# A nanobody against an Aquimarina DUF4348 protein

The surface this nanobody covers combines a basic patch, a group of hydrophobic side chains, and loops with accessible backbone. It belongs to a DUF4348 domain-containing protein from an unclassified Aquimarina, and the sequence may be just one domain. All structures and effects on binding here are computed, not measured.

Target: MKNVFLIIGGLFFLNSCQFNEKEKEKNTYEIISLLIDKAGRPIKPPPPPEGQEPFFTTNQIDSIMKQSQDVALFPVLEQEKKRFVKDDSYGEEFNNLLKKLATLNDEVLIDISKIEVPKAFKLDIVDTLLLKSDKRHINKNYDILIYFSNISFSDNYTKAVLSIGTTRGYLNGSSAIVFLEKKDGVWKIVYSKEYEIS

Starting nanobody: EVQLLESGGGLVQPGGSLRLSCAASGRTLSDFDVAWFRQAPGKERELVSEITDSGKIDYADSVKGRFTISRDNSKNTLYLQMNSLKPEDTAVYYCNALTLESPYLRYYWGQGTLVTVSS

The predicted pose of the binder on its target:
Amino acid sequence: MKNVFLIIGGLFFLNSCQFNEKEKEKNTYEIISLLIDKAGRPIKPPPPPEGQEPFFTTNQIDSIMKQSQDVALFPVLEQEKKRFVKDDSYGEEFNNLLKKLATLNDEVLIDISKIEVPKAFKLDIVDTLLLKSDKRHINKNYDILIYFSNISFSDNYTKAVLSIGTTRGYLNGSSAIVFLEKKDGVWKIVYSKEYEIS
Amino acid sequence: EVQLLESGGGLVQPGGSLRLSCAASGRTLSDFDVAWFRQAPGKERELVSEITDSGKIDYADSVKGRFTISRDNSKNTLYLQMNSLKPEDTAVYYCNALTLESPYLRYYWGQGTLVTVSS
Repeated sequence: MKNVFLIIGGLFFLNSCQFNEKEKEKNTYEIISLLIDKAGRPIKPPPPPEGQEPFFTTNQIDSIMKQSQDVALFPVLEQEKKRFVKDDSYGEEFNNLLKKLATLNDEVLIDISKIEVPKAFKLDIVDTLLLKSDKRHINKNYDILIYFSNISFSDNYTKAVLSIGTTRGYLNGSSAIVFLEKKDGVWKIVYSKEYEIS
Repeated sequence: EVQLLESGGGLVQPGGSLRLSCAASGRTLSDFDVAWFRQAPGKERELVSEITDSGKIDYADSVKGRFTISRDNSKNTLYLQMNSLKPEDTAVYYCNALTLESPYLRYYWGQGTLVTVSS
């Protein structure tokens, strides 16, 4: 079993790539766990049109929001194909991470045993061959399909950029570019910007 | 893009028949899993019948034996023949086309056509 070592000086460790890979993996699963938790929650029913009675009572809405969620994950983190234009409002470091994101072309296999989400979520890795042969398999068996791009990390693993895509119900999928910071050991979303897939 | 336009809805008495059509433009329906959905007032939209791009056909239990889905690729049109209609078949019927643009599922919807089954 590999021991976790401090990356900063004073260590006689000869293989800094193994430490970097372990740190990258830890932060990867922290981020995707956070994003699955946020994206996988039930959607609150919309309010009725003006002048109409609600379709659902408050008790019915509360029940909907407590339902278990069947969440399908696309099996890999993969290259983000969309090219994002820098934006001064993101700041220099996030713009650099956005540029770096475009260079990440590895396919990283997701291990669902490393994902931590609420007990109400039931996670499954989608079978991509089944998805091709029966595209409505997702609608028949899951509440949401989620995919992730590779993650662009700052060197110290305090900032990250990735895209997340979701398909829910019978609606077209949506995607967002997500910017995160790690503060006091906890990842938090700083920016999220939706974009249309084309 | 594909654009879908339904027609053939209307008012019919119980036991009657209607034939819905969905004309597609922009892309060929043969590249899609194509389907009819319906949504009754106060209910969620539900799958009525589907033809996959490989030609596999499926029906909801509630319509099996009464409804027939078909596709005419030369006219780029999807059909739903509805026989022995019941009041519970009253709904807006939607044409749907689904493709996989990995990793995304892309859904294309028509605006719907109203079917009312009433005595």

Numbering runs sequentially along each chain, without an antibody scheme. Every mutation is in the binder, and each trial is made on and compared with the incumbent, the best design so far.

## CDR1 and the aromatic contacts of CDR3

Trial 1 combines Asp33Glu in CDR1 with Tyr104Leu in CDR3. Asp33 forms a salt bridge with target Lys135, while Tyr104 hydrogen-bonds to target Tyr147 and lies against Ile197. The pair ranks lower. The complex cannot be modelled reliably, so neither the new contacts nor the mutation responsible can be identified.

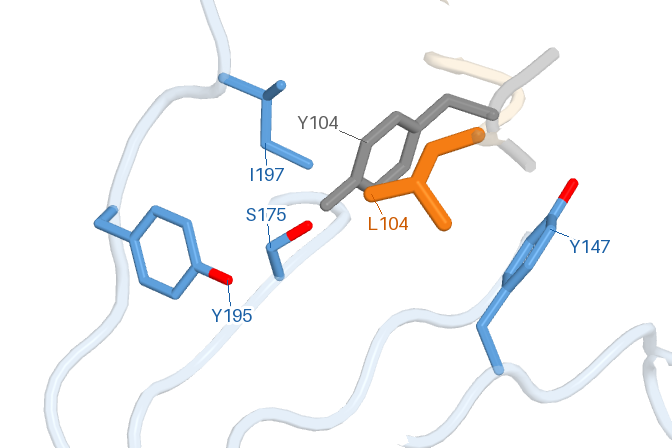
Tyr104Leu near target Tyr147 and Ile197, with the old side chain gray, the new one orange and target residues blue. Only one of the repeated predictions is pictured each time, with dashes for its possible hydrogen bonds; the discussion ignores those that don't recur across predictions.

Trial 2 makes Val34Thr, at a CDR1 position that only grazes target Arg136. The result is a predicted gain, and Thr34 enters the incumbent. Threonine is just as peripheral, but the binder shifts: framework Gln39 and Gly42 reach target Phe55, and Asp33 leaves the like charge of target Asp134. The benefit probably comes from this repositioning, which the local contacts do not explain.

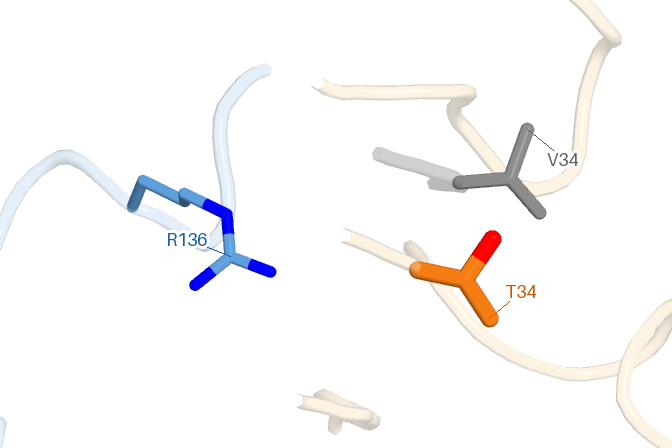
Val34Thr beside target Arg136.

Trial 3, Tyr104Phe, removes the hydroxyl from a ring resting on target Tyr147 and Ile197. The variant scores below the incumbent. Phenylalanine keeps Tyr147 but trades Ile197 for Gly165, and binder Tyr94 loses target Phe55. A polar group may help position this ring, although the tyrosine makes no hydrogen bond in the incumbent.

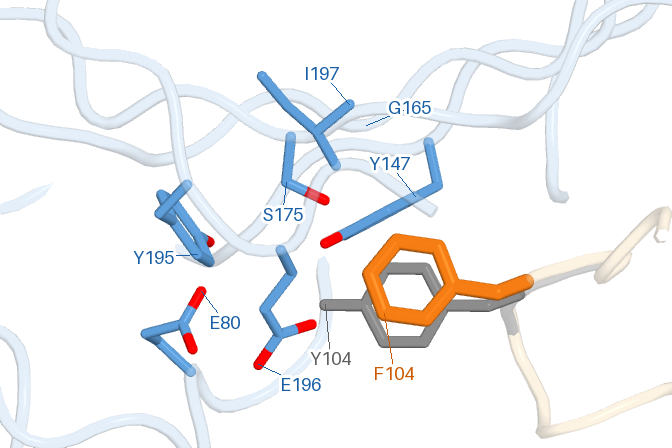
Tyr104Phe with target Tyr147, Gly165 and Ile197.

Trial 4 pairs Tyr104His with Tyr107Gln. Tyr104 touches target Tyr147 and Ile197, and Tyr107 lies along Asn139 and Thr167 through Gly169. This design is predicted to bind more tightly, and both mutations are kept. His104 hydrogen-bonds to Tyr147. Gln107 bonds to the backbone of target Arg168 and Leu171, and its own backbone pairs with Gly173. An amide plausibly suits this loop's free backbone groups, but the credit belongs to the pair.

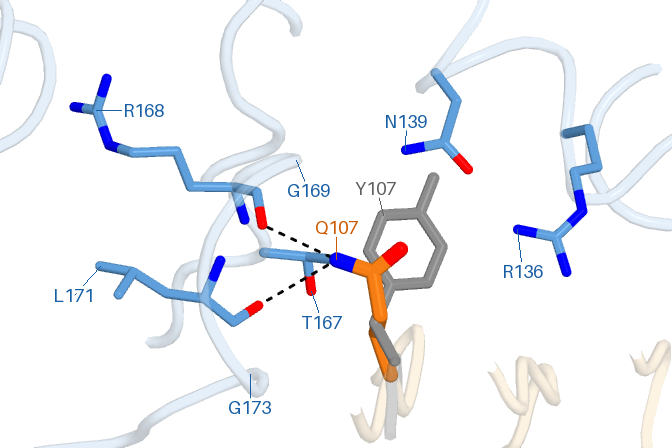
Tyr107Gln among target Asn139, Thr167, Arg168, Leu171 and Gly173.

## Around target Arg136

Trial 5 introduces Asn96Tyr at the base of CDR3, where asparagine hydrogen-bonds to target Arg136. A large predicted loss follows. Tyrosine leans on target Tyr170 instead, and the binder moves, separating its Phe37 from Arg136 and its Gln39 from Phe55. The ring seems too bulky to preserve the arrangement around the arginine.

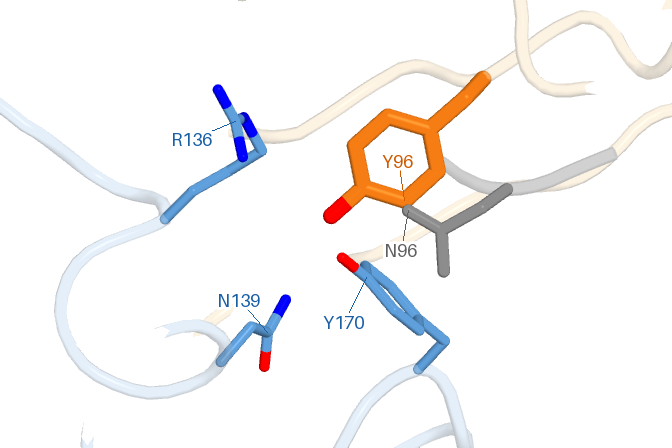
Asn96Tyr with target Arg136, Asn139 and Tyr170.

Trial 6 tests Glu50His in CDR2, replacing a salt-bridge partner of target Arg136. The ranking is about unchanged, and Glu50 stays. Histidine hardly reaches the arginine, but binder Asp33 switches its salt bridge from Lys135 to Arg136, which may compensate.

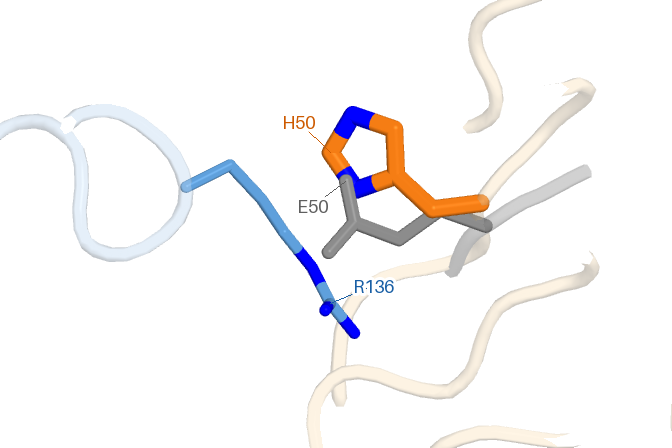
Glu50His next to target Arg136.

Trial 7 replaces the same salt-bridging glutamate through Glu50Leu. This design is a much poorer predicted binder. Leucine also makes little contact, binder Phe37 loses Arg136, and no substitute salt bridge appears. Together, the two variants suggest that the arginine needs an acidic partner, which need not come from position 50.

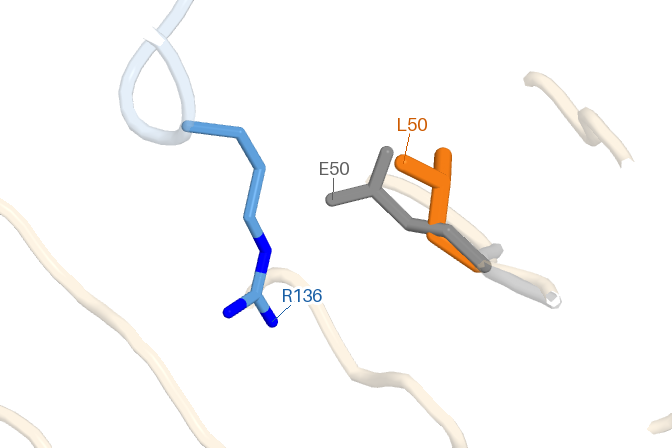
Glu50Leu next to target Arg136.

## CDR3 and the basic patch

Trial 8 makes Pro103Asn in CDR3, where proline contacts target Phe74, Glu78 and Tyr147. The design ranks higher and becomes the incumbent. Asparagine retains only Phe74, but its neighbours rearrange. His104 moves its hydrogen bond from Tyr147 to Glu78, while Leu105 gains contact with target Lys135 and a backbone hydrogen bond to Tyr147. Releasing proline's backbone constraint probably lets the loop settle more favorably.

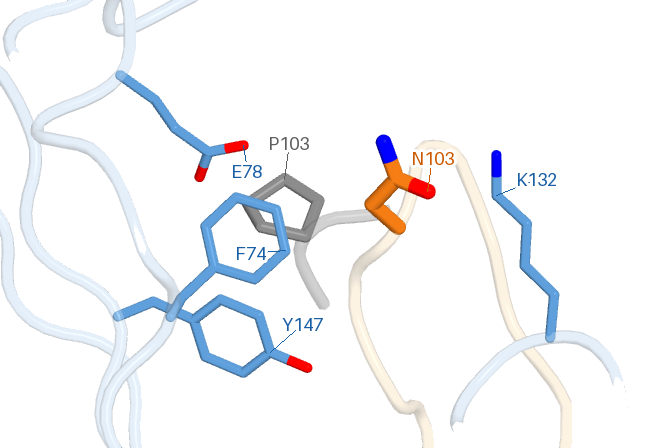
Pro103Asn with target Phe74, Glu78 and Tyr147.

Trial 9 combines two CDR3 mutations, Leu98Phe and Tyr108Ile. Leu98 nestles against target Lys135 and Arg136, whereas Tyr108 only brushes Asn172. Predicted binding is far weaker. Both replacements keep the same partners, and binder Arg106 even gains a bond to the backbone of target Ile197, so the contacts do not explain the loss.

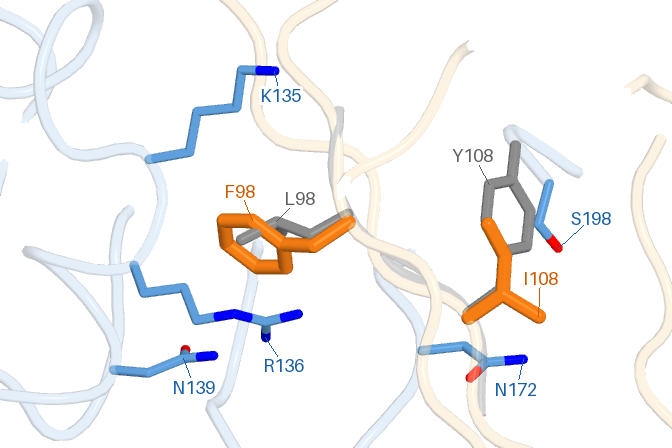
Leu98Phe and Tyr108Ile with target Lys135, Arg136 and Asn172.

Trial 10 joins Leu98Tyr to Asn103Arg, changing the contacts with target Lys135 and Arg136 and with Phe74, respectively. It scores far below the incumbent. Tyr98 adds a hydrogen bond to the Lys135 backbone, and Arg103 a salt bridge with target Glu78, yet binder Leu100 and Leu105 both lose Lys135. The larger side chains may disrupt hydrophobic packing that is worth more than the new bonds.

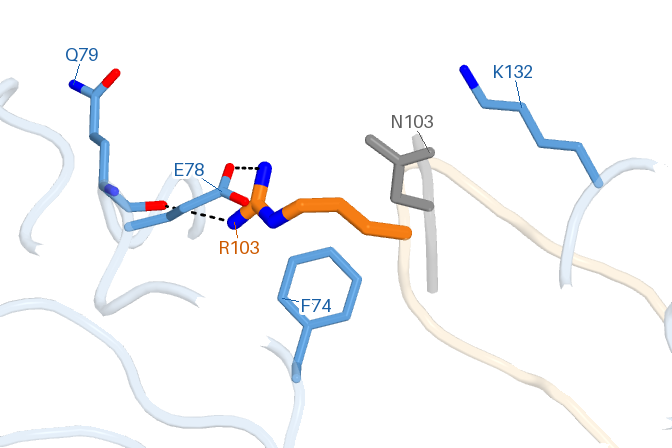
Asn103Arg with target Phe74, Glu78 and Lys132.

Trial 11 brings together Leu98Gln and Arg106Phe. The leucine sits against target Lys135 and Arg136, and the arginine skims Ser175 and Ser198. Here the predicted loss is large. Gln98 hydrogen-bonds to Arg136 and Asn139, and Phe106 meets target Ile197. However, positions 98 and 105 lose Lys135, and Gln107 loses its bond to Asn139. Gln98 may be taking a partner from Gln107, though the two mutations cannot be separated.

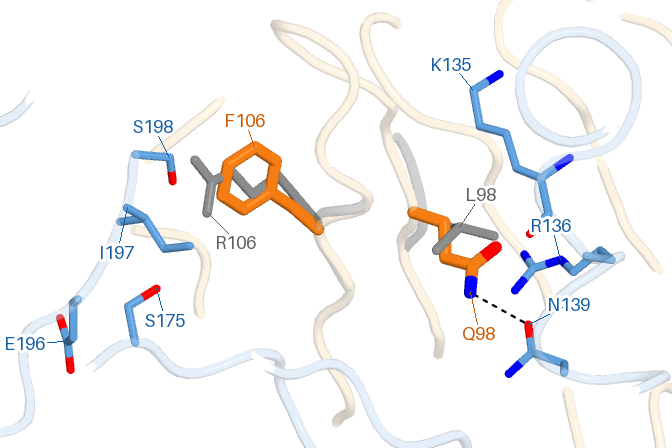
Leu98Gln and Arg106Phe with target Lys135, Arg136, Asn139 and Ile197.

Trial 12 applies His104Phe and Gln107Asp. His104 hydrogen-bonds to target Glu78, and Gln107 to Asn139 and the backbone of Arg168, Leu171 and Gly173. The pair ranks much lower. Phe104 contacts Tyr147 and Ile197, while Asp107 bonds only to Gly169 and Gly173. Binder Leu105 and Trp109 each lose a hydrogen bond. Neither new side chain normally donates hydrogen bonds, which may unsettle the loop's polar network.

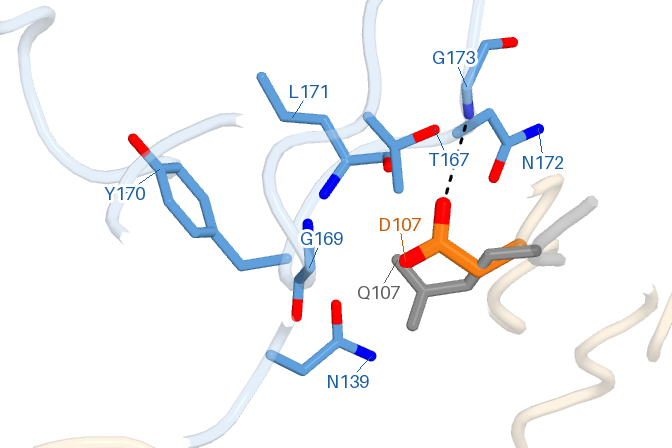
Gln107Asp with target Asn139, Gly169, Leu171 and Gly173.

Trial 13, Asn96Ser, shortens the side chain that hydrogen-bonds to target Arg136. It is predicted to bind more weakly. Serine scarcely contacts the arginine, and binder Tyr94 loses target Phe55. With the tyrosine result, this suggests that position 96 needs enough reach without much bulk.

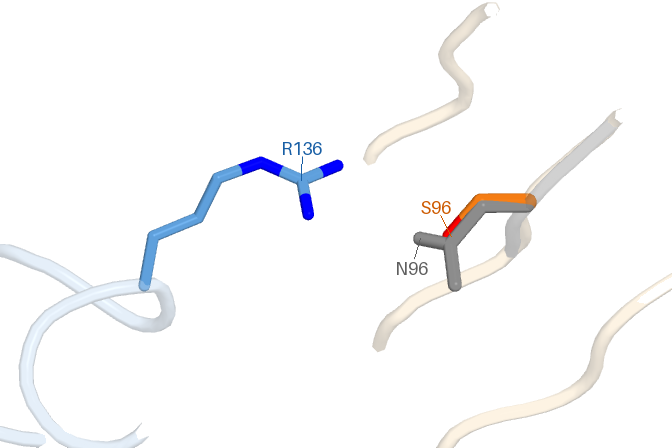
Asn96Ser beside target Arg136.

## Target Lys135 and the adjoining surface

Trial 14 makes Asp33Met, removing a carboxylate paired with target Lys135. This is a poorer predicted binder. Methionine still rests against the lysine but cannot form the salt bridge, and binder Tyr94 loses target Phe55. Nonpolar contact apparently does not replace the charge pairing here.

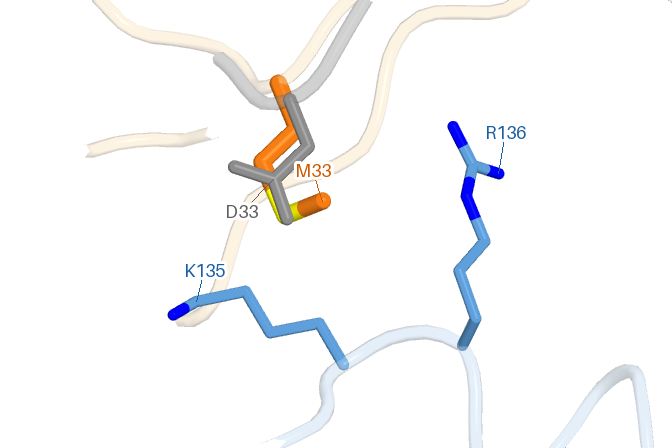
Asp33Met with target Lys135 and Arg136.

Trial 15 changes only Leu98Asp, at the leucine lying against target Lys135 and Arg136. The design falls far below the incumbent in rank, and no dependable model of the complex emerges. An acid might look attractive beside two basic residues, but lysine and arginine also have long hydrocarbon stems. Leucine probably serves to cover those stems.

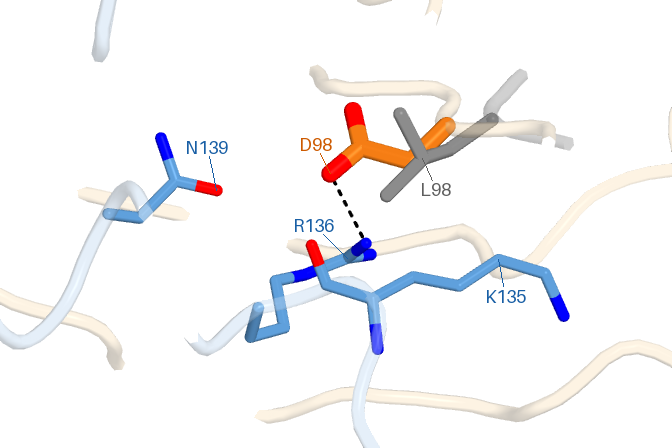
Leu98Asp with target Lys135, Arg136 and Asn139.

Trial 16 tries Asn103Phe, where asparagine touches target Phe74. The outcome is a predicted loss. Phenylalanine contacts both Phe74 and Glu78, but binder Leu105 gives up target Lys135 and its backbone bond to Tyr147. These are the contacts it gained when proline was replaced, so position 103 seems to matter mainly through the fit of its neighbours.

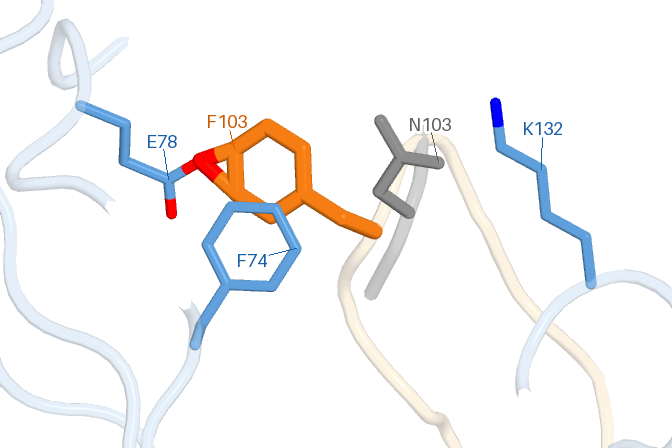
Asn103Phe with target Phe74, Glu78 and Lys132.

Trial 17 couples Asn96Asp with Leu105Phe. Asn96 hydrogen-bonds to target Arg136. Leu105 fits among Leu131, Lys135, Ile138 and Leu145, with backbone bonds to Tyr147 and Thr167. The combination is predicted to bind much more weakly. Asp96 forms a salt bridge with Arg136, and Phe105 keeps the hydrophobic partners but loses the Thr167 bond. Binder Gln107 also loses its bonds to Arg168 and Leu171. The ring may displace the loop, although the added charge could contribute too.

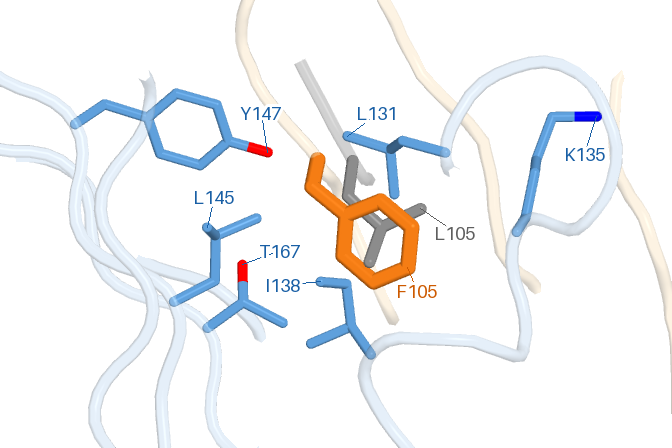
Leu105Phe among target Leu131, Lys135, Ile138, Leu145, Tyr147 and Thr167.

Trial 18 combines Asp33Thr with Asp53Gly in CDR2. Both aspartates form salt bridges with target Lys135. The design scores far below the incumbent. Thr33 makes only glancing contact with Arg136, and Gly53 has no persistent partner. Leaving the lysine without either acid is the likely cause.

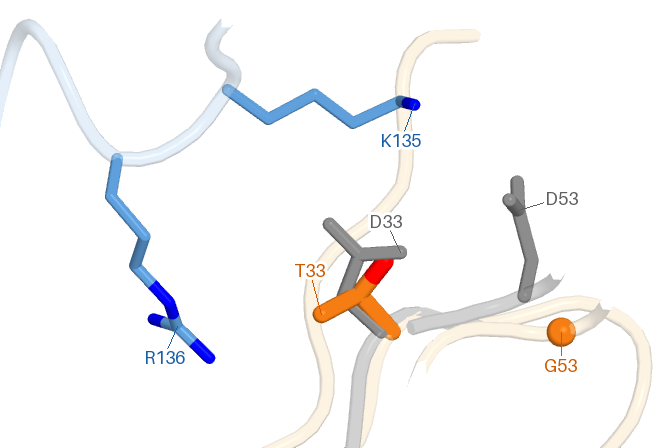
Asp33Thr and Asp53Gly with target Lys135 and Arg136.

## The whole interface

The best design is the one from trial 8, carrying Val34Thr, Pro103Asn, Tyr104His and Tyr107Gln. It ranks far above the starting nanobody, and its interface is predicted with confidence.

Final nanobody: EVQLLESGGGLVQPGGSLRLSCAASGRTLSDFDTAWFRQAPGKERELVSEITDSGKIDYADSVKGRFTISRDNSKNTLYLQMNSLKPEDTAVYYCNALTLESNHLRQYWGQGTLVTVSS

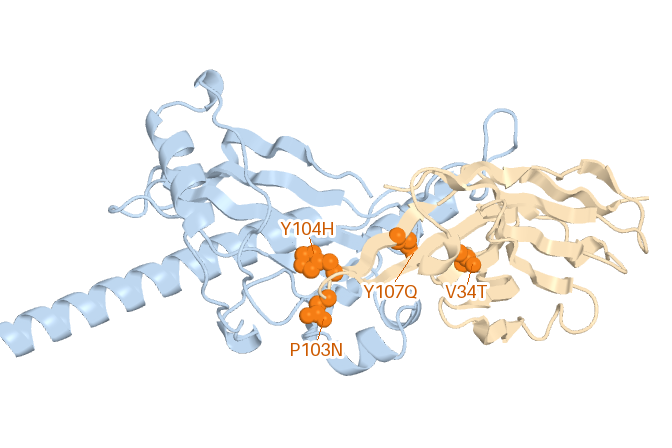
The final complex, with the target pale blue, the binder pale orange and the side chains that differ from the start as orange spheres.

The predictions favor a binder that meets both the charges and the hydrocarbon stems of target Lys135 and Arg136. Binder Asp33 and Asp53 pair with the lysine, while Glu50 and a medium-sized polar Asn96 hold the arginine. Leucines at 98, 100 and 105 supply the nonpolar cover, with Leu105 extending into the target's hydrophobic cluster.

Further along CDR3, the favored side chains are modest in size and polar: Asn103 beside target Phe74, His104 between Glu78 and Tyr147, and Gln107 against Asn139 and the loop backbone. Framework Trp109 also lies along that loop. With Thr34, the binder sits so that its Gln39, Gly42, Val92 and Tyr94 meet target Phe55.

The predictions disfavor leaving either basic residue without an acidic partner, placing an acid at 98, or using the aromatic rings tried at 96 and 103 or phenylalanine at 104. Larger residues at 98 and 105 also fare poorly, though they appear only in paired mutations. A new hydrogen bond or salt bridge is no assurance of a predicted gain when neighbouring residues lose their contacts.